Fitting a minibinder to adenine phosphoribosyltransferase

A lysine set between two prolines marks a loop of adenine phosphoribosyltransferase from Sphingomonadales, the target here. A 69-residue minibinder was modelled against this loop and the surface beside it. All structures and binding outcomes were predicted by computer, and none was measured.

Target sequence: MTDNADLAALIRAIPDYPKPGIIFRDVSTLLLDGPGFKATIDRLAAMVPPDTSLIAGIEARGFIVAAGLSYALGLGKLMLRKPGKLPGEKIGTDYALEYGTDRIEMHLGQVKPGQKILLVDDLIATGGTAMAGIELIRRGGGVVDTALFIVDLPDLGGAEKLCGAGIESRSLIAFDGD

Starting binder: GPMTETQKYYDLLRRALEAQERAQAAGSPETAEEVAYRFVDENADEVRAVFPDEEEIEGFVPVAMYLSP

Modelled complex:
């Protein structure tokens, strides 16, 4: 029944950009609206699998969604960081992991074997970043079966890519080109 | 069958984003903007067919950067 049209109305649409017949969507206007952002987090929280123990967000906009969900559910959050974004030297007990050819890192030892972790981000396009985050978590021993997004862009194929890797992709809103 | 204009746009955009992903995976020193313009240069005929107006190409690059990993 809920189609989230109220939230979609808060996302700025730029018609005929970058060319006639295309609509560009800017999620930042939803994030700027306090009641809209609260509703976004509340509705995403209702979609979180009940056995989820940790929320993982990808730098930088994924941290916004992960923080909101973590607070709403009382769950910890895992930061998936891009290289070169860590301030200063790594200090003390923290470690960064780099897996495969991807540039996303996490602190070593923050994921326990078999831990159920939810990946979140503001949008999914091609799914490349989401897949890199999932692979990193899995190499740390975590289990990722679900990813949540505010916006899906189906024409770019990211949700299908996740499905092919055994990941259920859930989004509040989809903007397709037709 | 032949692709619609909208389908051509999204195919080109997906490939531009995949070029961003490949450059990042390879540890390229290029910025996202540099990768986007290299993609445009490498695919110039197709880009010109999808975006006959130069201002449309100028809008395409920021979209590819906004969506890039």
């Amino acid at each position: 029944m809920t189609d989230n049209a109220d939230l979609a109305a808060l996302i700025r649409a730029i018609p005929d950009y970058p060319k006639p017949g295309i609509i560009f969507r800017d999620v930042s206007t939803l994030l700027l609206d306090g009641p809209g952002f609260k509703a976004t987090i509340d509705r995403l929280a209702a979609m979180v699998p009940p056995d989820t123990s940790l929320i993982a967000g990808i730098e930088a906009r994924g941290f916004i969604v992960a923080a909101g969900l973590s607070y709403a559910l009382g769950l910890g959050k895992l930061m998936l960081r891009k290289p070169g974004k860590l301030p200063g030297e790594k200090i003390g007990t923290d470690y960064a992991l780099e897996y495969g050819t991807d540039r996303i890192e996490m602190h070593l030892g923050q994921v326990k074997p078999g831990q159920k972790i939810l990946l979140v981000d503001d949008l999914i396009a091609t799914g490349g970043t989401a897949m890199a985050g999932i692979e990193l978590i899995r190499r740390g021993g975590g289990v990722v079966d679900t990813a949540l997004f505010i916006v899906d862009l189906p024409d770019l194929g990211g949700a299908e890519k996740l499905c092919g890797a055994g990941i259920e992709s859930r989004s509040l809103i989809a903007f397709d080109g037709d | 069958g032949p692709m619609t204009e909208t389908q051509k746009y999204y195919d080109l955009l997906r490939r531009a984003l995949e070029a961003q992903e490949r450059a990042q995976a390879a540890g390229s020193p290029e910025t996202a903007e540099e990768v986007a313009y290299r993609f445009v240069d490498e695919n110039a005929d197709e880009v010109r067919a999808v975006f006959p107006d130069e201002e449309e190409i100028e809008g395409f690059v920021p979209v590819a950067m906004y969506l890039s990993p």

That lysine, target K19, formed a salt bridge with binder E5. The binder's first helix ran on past target I22, L156 and T126, while its third lay against Y17, P18 and F24. Each mutant was built from the current lead, initially the starting design, and compared with it.

With E5→W and Y10→N, the binder's engagement was predicted to be severely impaired. E5 had paired with target K19, and Y10 had rested on target D155, L156 and G177. The mutant could not be placed reliably. Losing either the charge pair or the broad ring might have been responsible, and both edits were dropped.

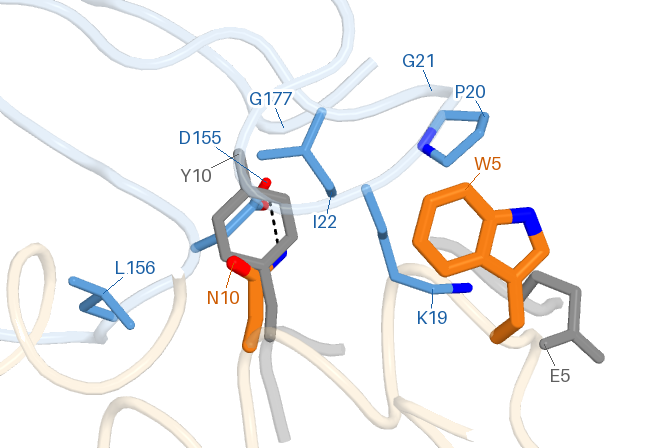
E5→W and Y10→N near target K19, D155, L156 and G177, with old side chains gray, new ones orange and target residues blue. Here and below, any dashes link polar atoms that lie close in one sampled model; some don't hold up in repeat predictions, and the text doesn't count them.

For E56→Q, in the third helix, the computed verdict was an improved binder. Glutamine touched target P18 and K19 just as glutamate had, and binder F60 gained contact with P18. Since the glutamate had formed no salt bridge, a neutral amide may have been easier to shield from water there. This mutant became the current lead.

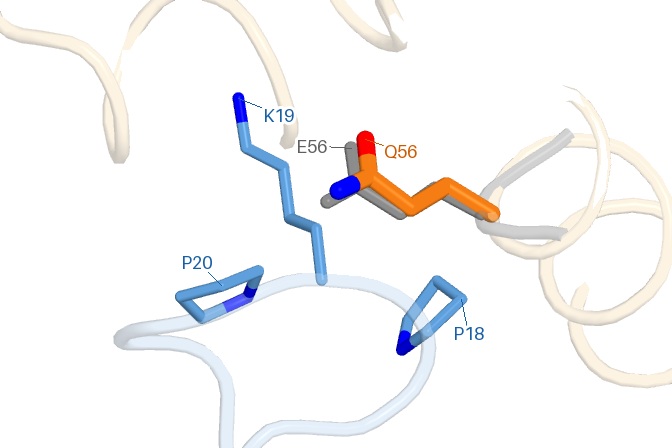
E56→Q beside target P18, K19 and P20.

Against that lead, the mutant with L13→N and Y66→F was predicted to bind far more weakly. L13 had lain against target L156, while Y66 had touched target F24 and hydrogen-bonded to R61 and the backbone of V27. No dependable pose emerged. A polar group in a hydrophobic contact and a missing hydroxyl were both plausible causes, and neither edit was kept.

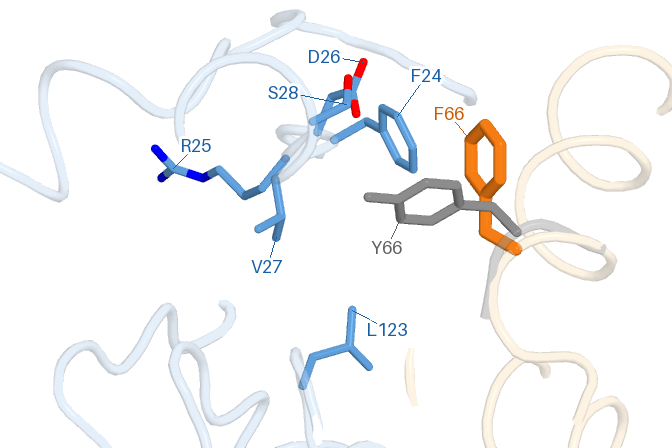
Y66→F, laid onto the earlier design's pose, near target F24, D26 and V27.

Y10→H left the modelled hold on the target looser, and was discarded. Histidine retained the tyrosine's contacts with target D155, L156 and G177 and added D178, but binder T6 lost touch with G177. The smaller, more polar ring probably covered this patch less well.

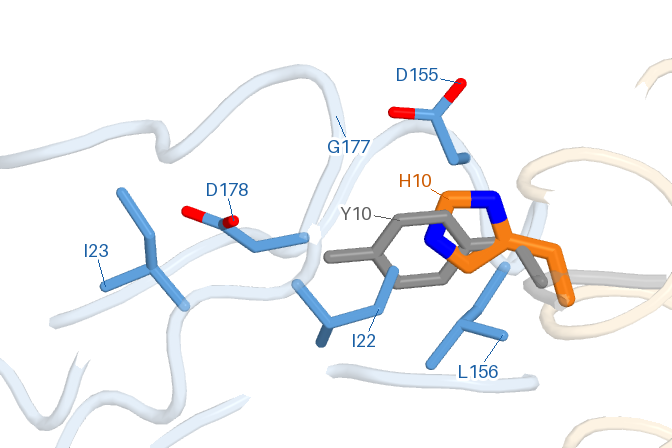
Y10→H among target D155, L156, G177 and D178.

With K8→L, predicted affinity was lower, so the lysine stayed. Neither side chain at this first-helix position made a lasting target contact. Binder Q56 slipped off target P18, but the contacts offered no clear link to so distant an edit.

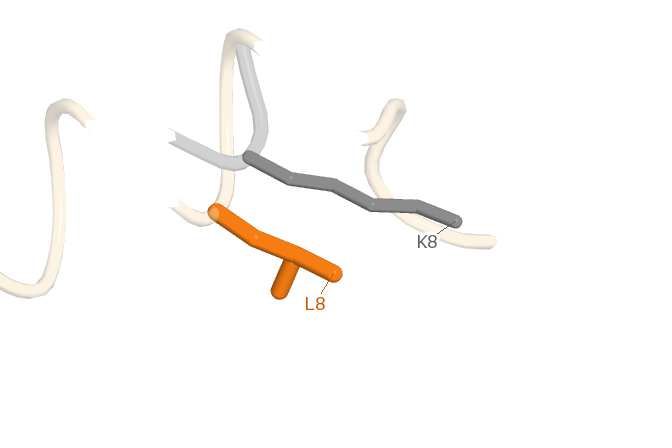
K8→L, with no target residue close enough to be drawn.

The Y10→Q mutant was predicted to be a much weaker binder, and was rejected. Glutamine hydrogen-bonded to target D155 but gave up the tyrosine's contacts with L156 and G177. Together with the milder loss for histidine, this suggested that a broad ring mattered more here than an added polar bond.

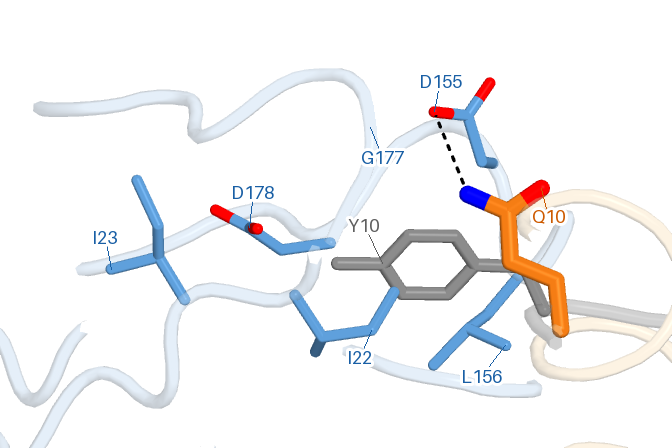
Y10→Q near target D155, L156 and G177.

When the binder took on E21→D and G59→L, its expected engagement was impaired. The shorter acid kept the first helix's hydrogen bond to target T126. In the third helix, leucine traded the glycine's backbone hydrogen bond to target Y17 for packing against Y17 and P18. Binder F51 reached P18, while Q56 and F60 left it. The added bulk may have disturbed the fit, although the two edits could not be judged separately. Both were dropped.

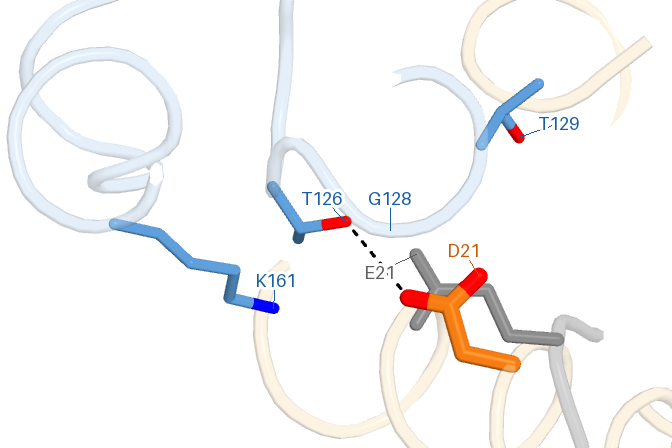
E21→D near target T126, G128 and T129.

The computed verdict on Q56→S was an equivalent binder, and glutamine was retained. Serine still touched target K19, but it and binder F60 lost P18. Perhaps in compensation, binder F51 met P18, and binder P52 met K19 and P20. Two neutral polar residues thus served about equally, consistent with the earlier gain having come from removing a charge.

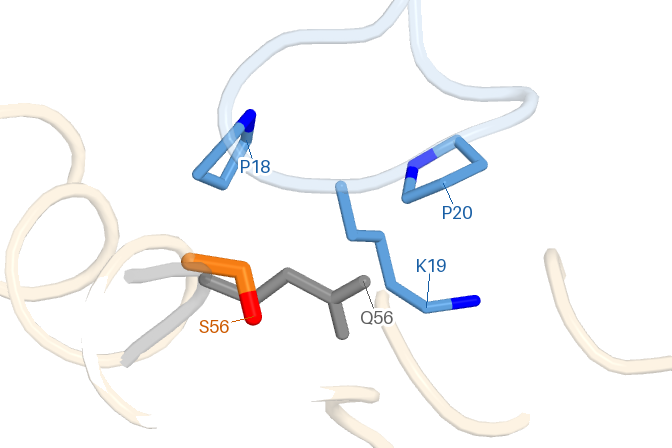
Q56→S beside target P18, K19 and P20.

Beside the current lead, F60→V was predicted to bind far more weakly, and was not kept. The phenylalanine had packed against target P18, and the valine mutant had no trustworthy pose. Because the preceding mutant had lost that contact without harm, the large ring may also have supported the binder's own fold.

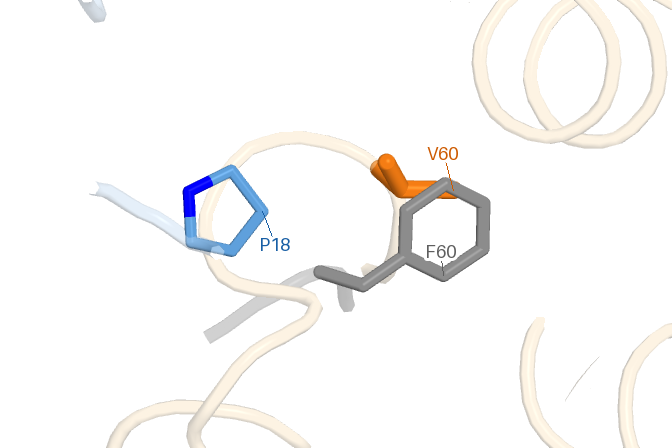
F60→V, laid onto the earlier design's pose, near target P18.

P62→N left the predicted hold tighter. The proline had only grazed target Y17, whereas asparagine hydrogen-bonded to it. That bond, and perhaps the removal of a proline from the third helix, seemed to outweigh the loss of target P18 by binder Q56 and F60. This mutant became the current lead.

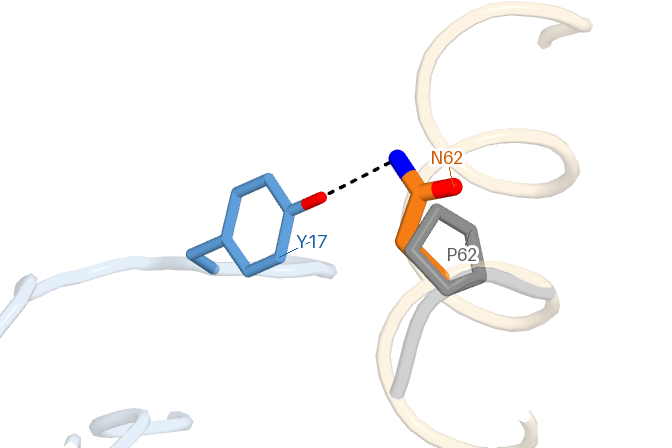
P62→N beside target Y17.

For R14→D, computed affinity was much lower, and the edit was discarded. The arginine had merely brushed target T126 and L156, and aspartate brushed only T126, yet the whole pose shifted. Binder Y10 moved from target D155 and G177 to A125 and L153, and binder Q7 took over from L13 against target L156. Reversing the charge may have unseated the first helix from a surface that included acidic D155.

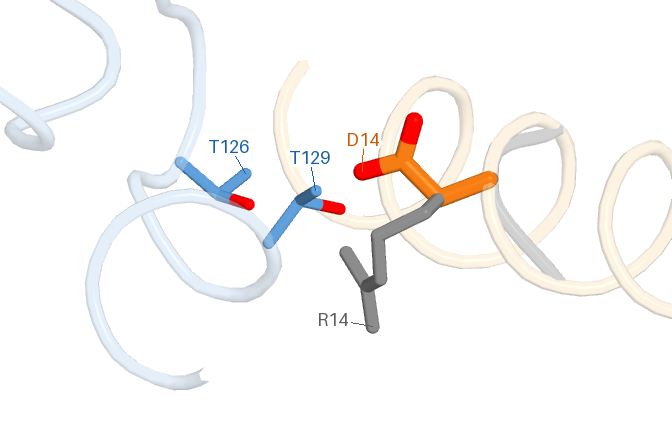
R14→D near target T126 and T129, with the old binder laid onto the new pose.

The mutant carrying E5→R and L67→A was predicted to be a far weaker binder. Arginine could not replace the salt bridge to target K19, and alanine no longer reached target L123 and L153, against which the leucine had nestled. Binder V50 also exchanged its backbone hydrogen bond to K19 for simple packing. With contacts lost at separate parts of the site, neither edit could be singled out, and both were dropped.

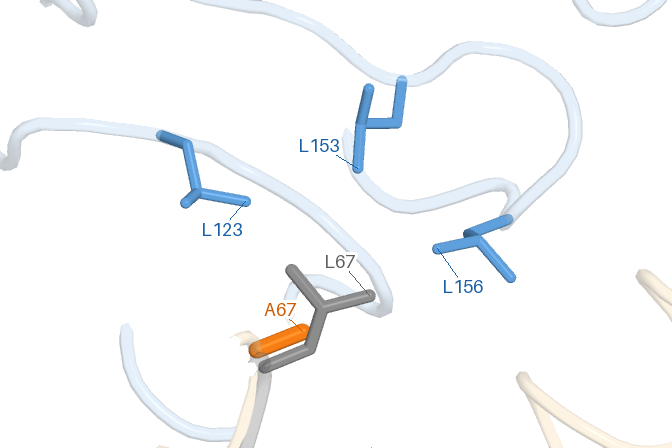
L67→A near target L123, L153 and L156.

With Y66→D, the binder's engagement was expected to be preserved, and tyrosine stayed. In the current lead, its ring touched target F24 and it hydrogen-bonded to D26 and the backbone of V27. Aspartate lost all of these and made a backbone hydrogen bond to target R61. This tolerance cast more suspicion on L13→N in the earlier pair, though Y66→F was never tested alone.

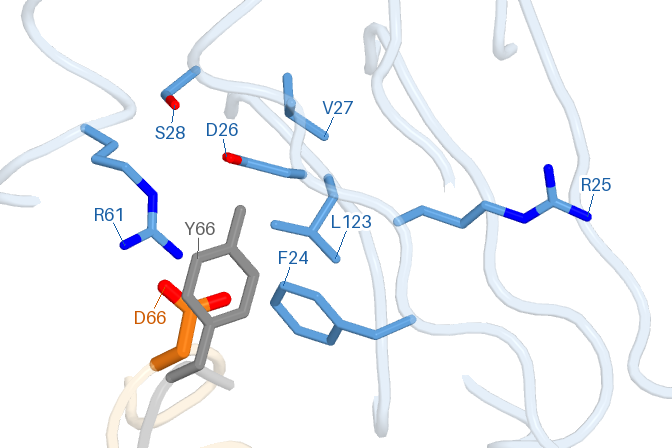
Y66→D near target F24, D26, V27 and R61.

For A36→F with P69→R, the modelled verdict was an improved binder. Position 36, in the second helix, made no persistent target contact before or after. At the binder's C-terminus, proline had touched target T129, while arginine lay near the similarly charged target R61. These contacts did not explain the gain, and neither edit could claim it alone. Both entered the current lead.

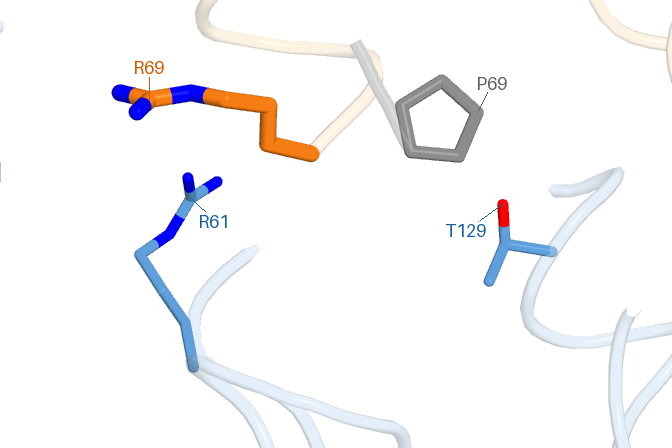
P69→R near target R61 and T129.

Set against that lead, Q24→R was predicted to bind about the same, and was not adopted. Like the glutamine, this first-helix arginine packed against target R103, and it added a salt bridge to target D102. The neighboring positive charge of R103 may have cancelled the benefit.

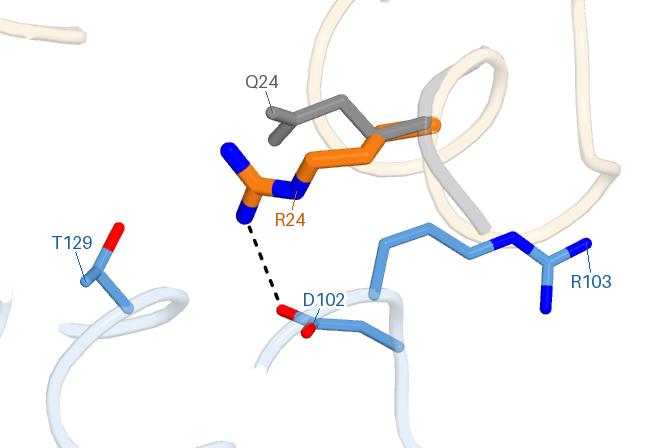
Q24→R beside target D102 and R103.

The best design therefore carried A36→F, E56→Q, P62→N and P69→R. It had a confidently modelled interface and was predicted to bind far better than the starting design.

Final binder: GPMTETQKYYDLLRRALEAQERAQAAGSPETAEEVFYRFVDENADEVRAVFPDEEQIEGFVNVAMYLSR

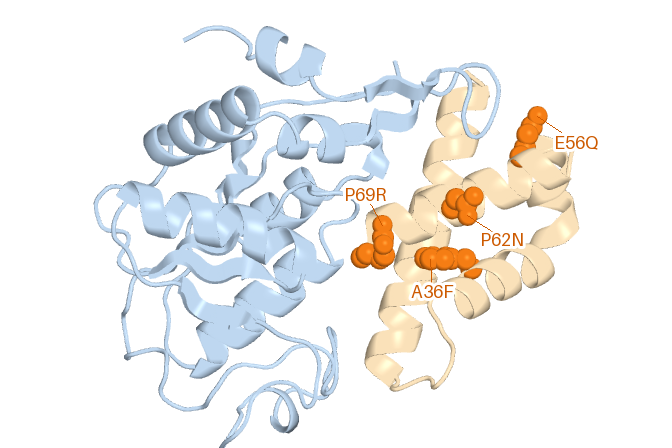
The final complex, with the target pale blue, the binder pale orange and side chains that differ from the start as orange spheres.

For this target, the predictions favored a large aromatic residue at binder position 10, covering target D155, L156 and G177, with arginine rather than an acid at position 14. Along the target's Y17 to K19 loop, they favored a neutral polar residue at binder position 56, phenylalanine at 60 and a hydrogen-bonding amide at 62. On the weaker evidence of paired edits, they favored keeping binder E5 opposite target K19, L13 against L156, and L67 against L123 and L153, along with binder E21 and G59, and adopting F36 with R69. Binder positions 24 and 66 each tolerated a charged replacement. The changes to avoid were smaller side chains at 10 or 60, leucine at 8, and the sacrifice of broad packing at 10 for a single hydrogen bond.